Designing a nanobody against an HdeA/HdeB family protein

A tryptophan on a helix near the C-terminus is the landmark of this largely helical site on an HdeA/HdeB family protein from Puniceibacterium. The binder is a nanobody, and both chains are numbered sequentially. All structures and outcomes here come from computer prediction and scoring of the interface, not from measurement.

Target: MKFTMLTALAAFTLTASGALALGQKECDLQGGLVMQVVEARKSGADNGAAAQLVQAGLDGEAQKYGAIVPAVVDWVYTLPEAQLGTAVGDSWVEGCLKQ

Starting nanobody: DVQLVESGGGLVQPGGSLRLSCAYSGSISSRYIMDWYRQAPGKERELVAGIARIPLLNADSTNYADSVKGRFTISRDSAKNTVYLQMNSLKPEDTAVYYCNAPPLSGSDDGDYWGQGTQVTVSS

Structure prediction before any mutation:
Amino acid sequence: MKFTMLTALAAFTLTASGALALGQKECDLQGGLVMQVVEARKSGADNGAAAQLVQAGLDGEAQKYGAIVPAVVDWVYTLPEAQLGTAVGDSWVEGCLKQ
Amino acid sequence: DVQLVESGGGLVQPGGSLRLSCAYSGSISSRYIMDWYRQAPGKERELVAGIARIPLLNADSTNYADSVKGRFTISRDSAKNTVYLQMNSLKPEDTAVYYCNAPPLSGSDDGDYWGQGTQVTVSS
């Protein structure tokens, strides 16, 4: 019985208190944006130039995340240069999914 | 079902100030990302300012259109379920209907949510 558990699970998930959990799709959109910031920094852009480049590059469903770009830029620019790689985006997605 | 209601518009002289309010209710998704747009007669709707809550950074983040940077400030009072747009140093080119917007955060949402708008007129 999957459907018996789905009924109980649906009631359980609907009654669970807490912040709205973002799904894989939304977390992947954010992780992609984070990696665009990482690539802008690796190309030599400063904070302002990176924010402009990333915001101009947002399209489709990612456009709604324009407002997070300044804070993500500030955060990425605090990271050690040796850590600027795909792990930054992967760690963001991992943390996003745990929310 | 999210509901957004704008208020605070009106007629103001150049150089004056107004504060717009957007009261929201409904789904939790509207708590993370809220935007102000505006549309002048005969023009496309354009983004003015956005505010986002970023739990991973324990921070809020804002962005602004170049035309309003330094003059407009977006803010949020989560206890009142309200987003504000403080508009200072208003110019005739700021004349428009201002809309608040809550974009979708999941594929199961009903889509974009928009208020009905509030008119701002800047004229001598």

Initially, the binder's CDR2 lies against target A67, I68 and W92, while CDR3 meets K64 and CDR1 reaches L20. Each candidate is made from the current lead and compared with it. Replacements are always in the binder.

1. CDR2's G50 grazes target A67, so what does G50A do? The candidate ranks far lower, with no reliable pose. There may be no room for even a methyl group, or the backbone may need glycine's flexibility.

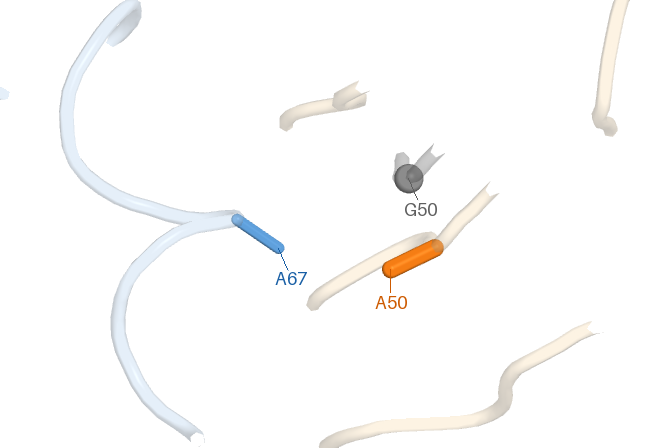
G50A beside A67, with the old side chain gray, the new one orange and target residues blue. Only one of the repeated predictions is pictured each time, with dashes for its possible hydrogen bonds; only those that persist from model to model count as bonds in the text.

2. How does L105R fare in CDR3, where leucine rests on target L22 and K64? Computed binding drops steeply, and the complex cannot be modelled with confidence. Arginine plausibly loses nonpolar packing while bringing positive charge near a lysine.

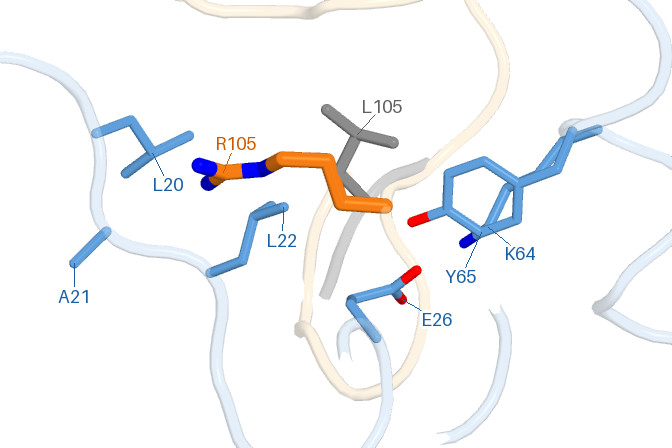
L105R laid onto the earlier pose, near L20, A21, L22, E26, K64 and Y65.

3. CDR2's L56 lies across target W92, G95, C96 and Q99, so what follows from L56T? It is predicted to be harmful. Threonine keeps only W92, probably because it is too short to span the patch.

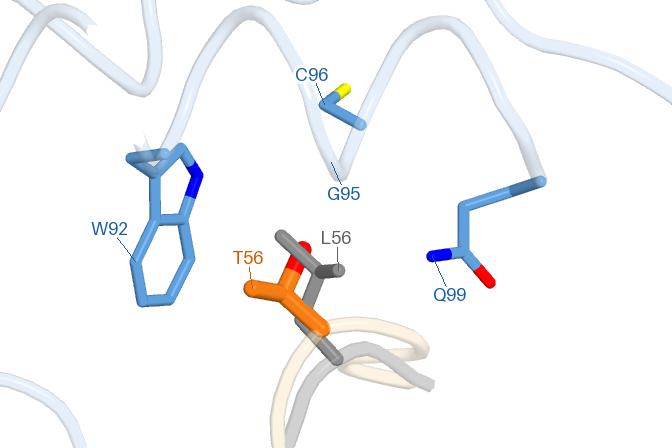
L56T with W92, G95, C96 and Q99.

4. What about Y32K in CDR1, where tyrosine leans on target L20? It is far inferior by the score, and no dependable pose emerges. Lysine may be a poor partner for leucine, though no modelled contacts can confirm that.

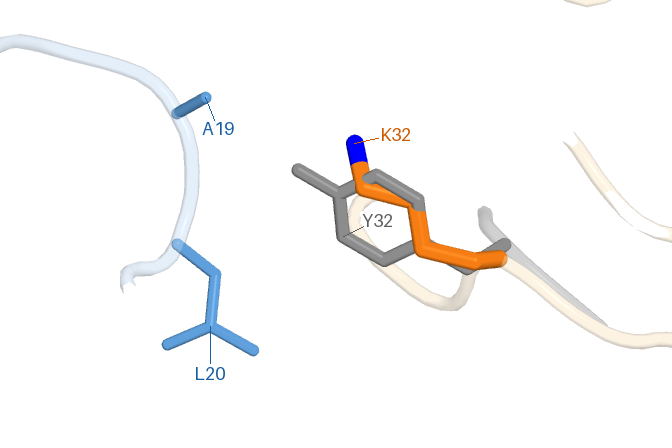
Y32K laid onto the earlier pose, near A19 and L20.

5. CDR3's S106 hydrogen-bonds through its backbone to target E26, so where does S106G lead? It ranks higher and becomes the current lead. Glycine only brushes A21 and E26, but binder L57 gains target V72, and binder N63 bonds to the backbone of A67. A more flexible loop may let the rest settle.

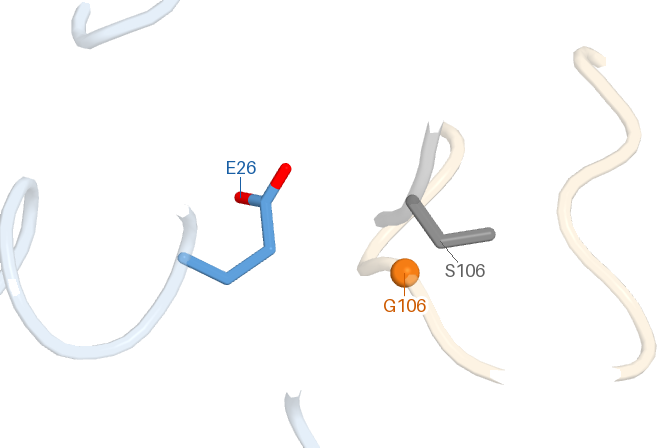
S106G beside E26.

6. What happens when L56F, at the target's W92 patch, joins S108G, at a CDR3 serine with no lasting contact? Together they are predicted to be very damaging. Phenylalanine keeps leucine's partners and glycine skims target A19, but the pose shifts. Binder I33 and A52 gain target I68, while L57 loses V72 and L105 loses K64. Neither replacement can be blamed alone.

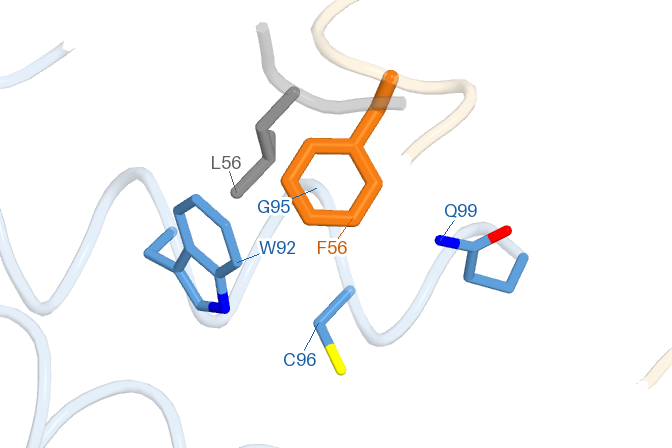
L56F with W92, G95, C96 and Q99, the old binder laid onto the new pose.

7. CDR3's P103 sits against target K64, so how does P103V compare? Computed binding goes up, and this is now the current lead. Valine touches both K64 and Y65 in a shifted pose. Binder P104 and L105 let go of K64, but I33 and L105 gain target I68, and G107 forms a backbone-to-backbone hydrogen bond with C96. Removing proline's ring probably frees the loop to rearrange.

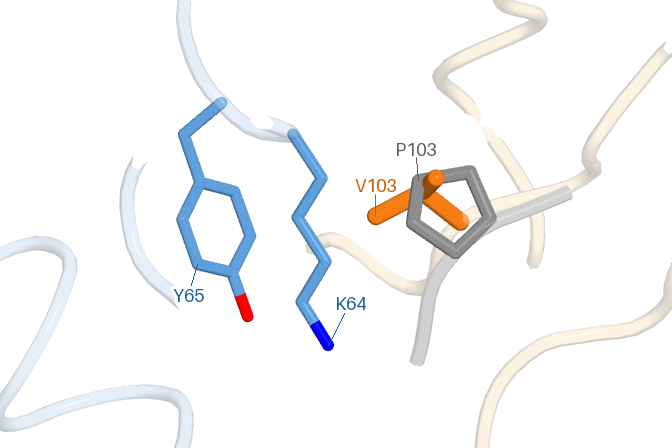
P103V with K64 and Y65, the old binder laid onto the new pose.

8. With V103 against target K64 and Y65, what does one more carbon, V103I, bring? The candidate ranks much lower. Isoleucine loses Y65, and binder D112 stops packing against K64, suggesting a space that fits valine closely.

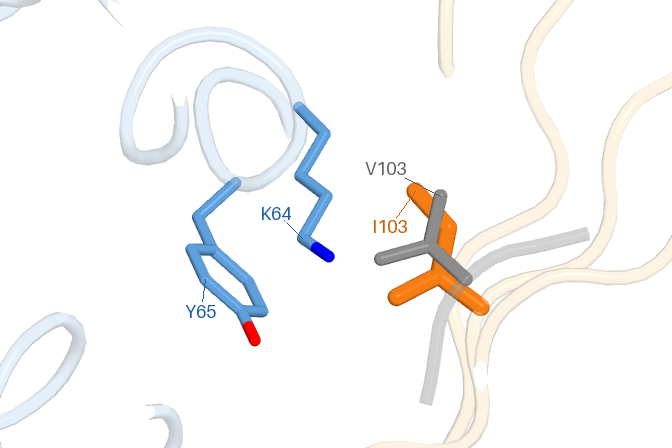
V103I with K64 and Y65.

9. L56 now touches target W92, G95 and Q99, so what comes of L56W? It is predicted to be tolerated, with no real gain, and the current lead stays. Tryptophan adds C96 and binder I54 reaches W92, but L57 loses target A71 and V72, and L105 loses I68. Gains and losses seem to cancel.

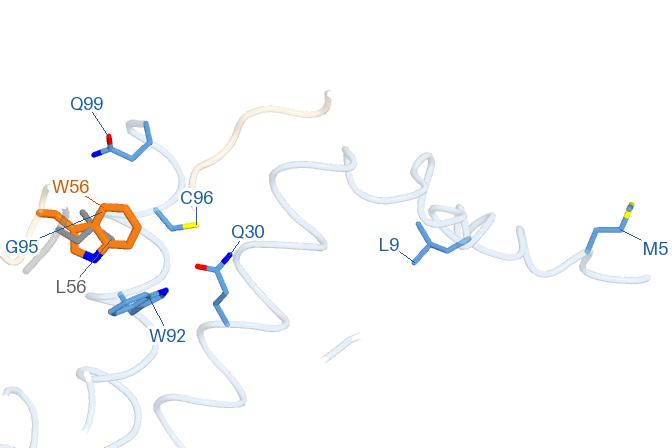
L56W among M5, L9, Q30, W92, G95, C96 and Q99.

10. How does L105R fare now that the leucine rests on target I68? Computed binding falls sharply, again without a trustworthy pose. In either setting, the position appears to favor nonpolar packing over a positive charge.

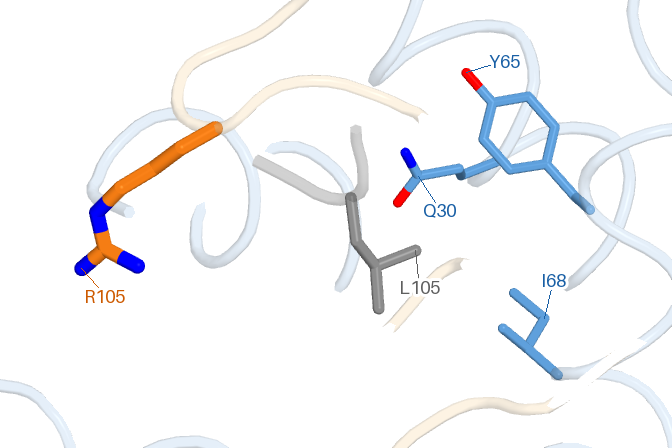
L105R laid onto the earlier pose, near Q30, Y65 and I68.

11. CDR2's I54 also meets target I68, so what of its isomer, in I54L? It is inferior by the score. Leucine still touches I68, so the contacts leave the decline unexplained.

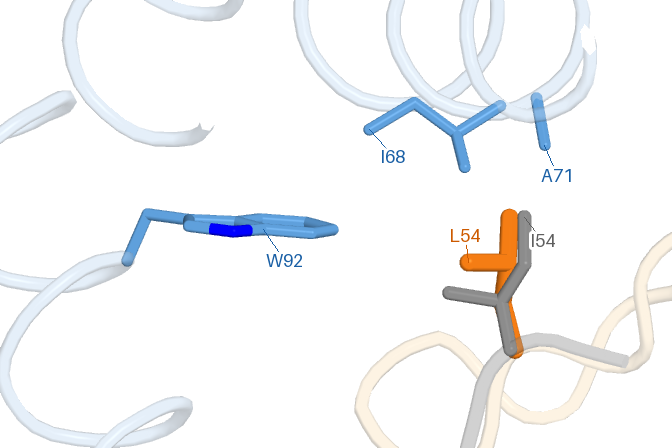
I54L with I68, A71 and W92.

12. And the opposite exchange, L56I, against target W92, G95 and Q99? This candidate ranks lower. Isoleucine keeps W92 and G95 and trades Q99 for C96. Like threonine, it branches next to the backbone, a shape that may fit poorly here.

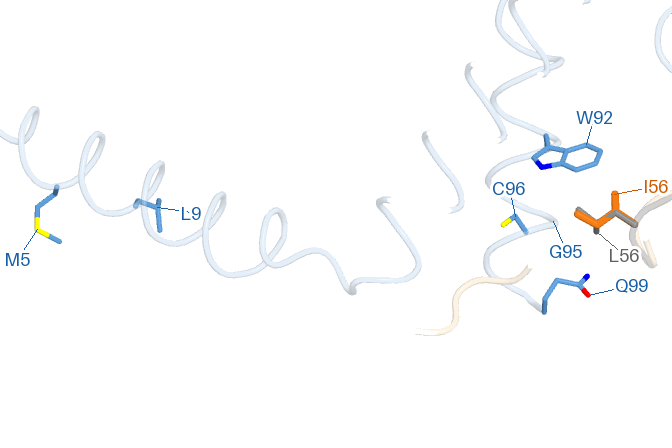
L56I among M5, L9, W92, G95, C96 and Q99.

13. CDR3's D112 packs against target K64 and forms a salt bridge with it, so what does D112N change? It is predicted to be damaging. Asparagine hardly reaches K64, and binder A52 loses A67, although I54 gains W92 and D110 gains L22. Since the two side chains are similar in size, the lost charge is the likely cause.

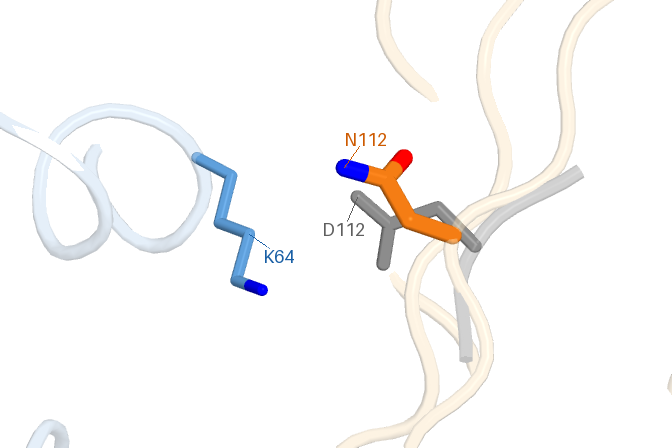
D112N beside K64.

14. G50 still grazes target A67, so how does G50A do in the shifted pose? Computed binding goes down a long way. Alanine also only grazes A67. Binder I33 gains that residue, but A52 loses it, N63 loses G66, and S61 loses its hydrogen bond to the backbone of A71. The methyl seems to unsettle its neighbors.

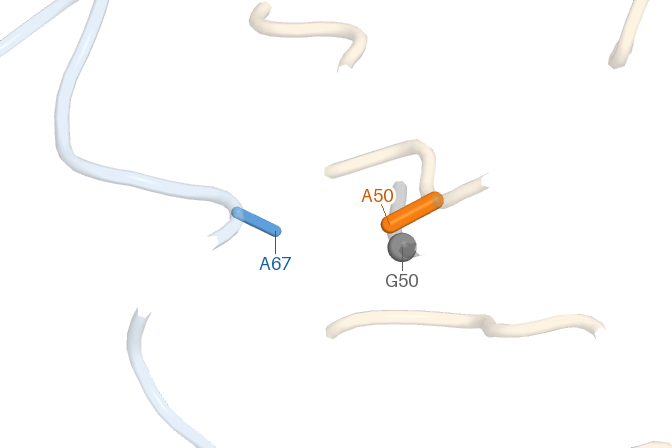
G50A beside A67.

15. What about G50P, at that same glycine by target A67? It ranks far lower and yields no credible pose. Proline adds bulk and restricts the backbone, and either could matter where alanine is already disfavored.

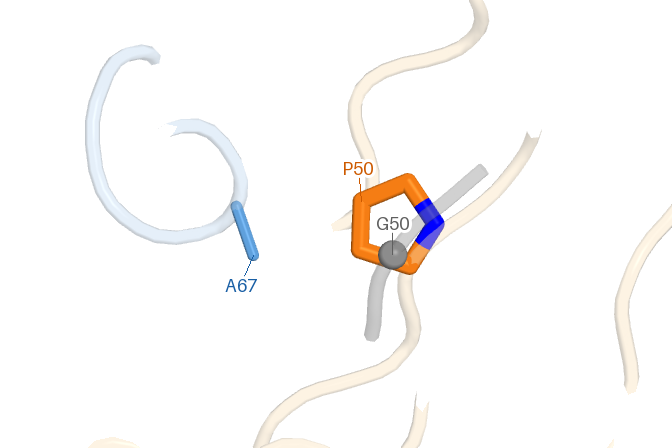
G50P beside A67.

16. What results from pairing Y32N, at a tyrosine now without a stable contact, with L56R, at the leucine on target W92, G95 and Q99? The pair is superior by the score and becomes the current lead. N32 makes no lasting contact, while R56 lies on W92 and G95 and hydrogen-bonds to the backbone of S91 and W92. Binder A52 gains I68, and S61 gains P70 but loses its bond to A71. Arginine's long stem and polar tip plausibly suit this helix, though the two replacements cannot be separated.

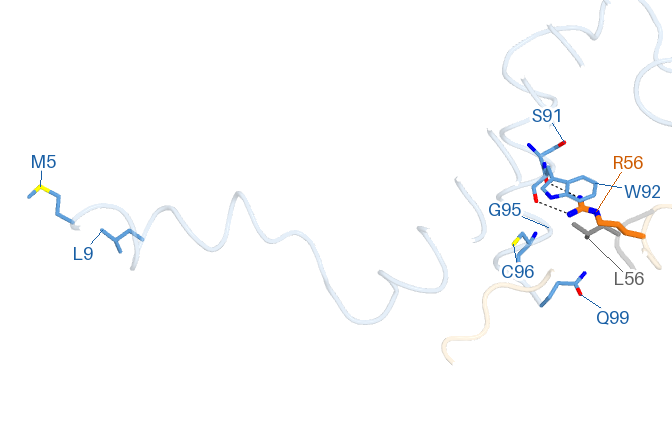
L56R among M5, L9, S91, W92, G95, C96 and Q99.

The best design carries Y32N, L56R, P103V and S106G. It ranks far higher than the start, and its interface is predicted with confidence.

Final nanobody: DVQLVESGGGLVQPGGSLRLSCAYSGSISSRNIMDWYRQAPGKERELVAGIARIPRLNADSTNYADSVKGRFTISRDSAKNTVYLQMNSLKPEDTAVYYCNAVPLGGSDDGDYWGQGTQVTVSS

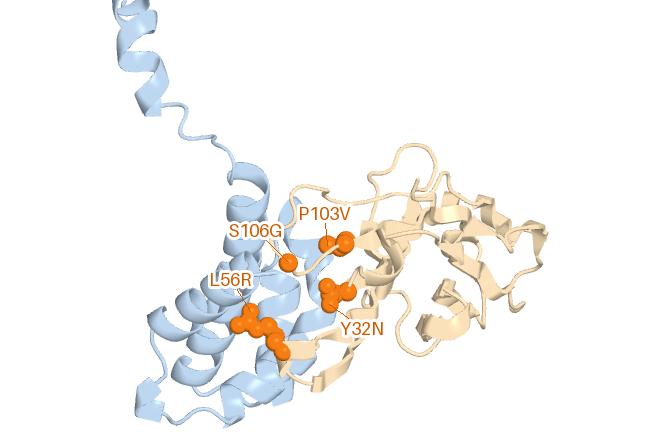
The final complex, with the target pale blue, the binder pale orange and side chains that differ from the start as orange spheres.

What does this target want? The predictions favor nonpolar cover for its Y65, A67 and I68, supplied by binder I33, A52, I54, V103 and L105, with L57 against target A71, V72, W75 and W92. Shape matters: valine is preferred at 103, and isoleucine at 54. Target K64 favors an acidic partner at binder 112, while binder S61 and N63 hydrogen-bond to the backbone of A67.

Against target W92, binder 56 accepts leucine or tryptophan, and arginine is favored when paired with N32. Glycine is preferred at binder 50 and 106. The predictions argue against alanine or proline at 50, threonine or isoleucine at 56, isoleucine at 103, arginine at 105, the pairing of F56 with G108 and, at least in the starting pose, lysine at 32.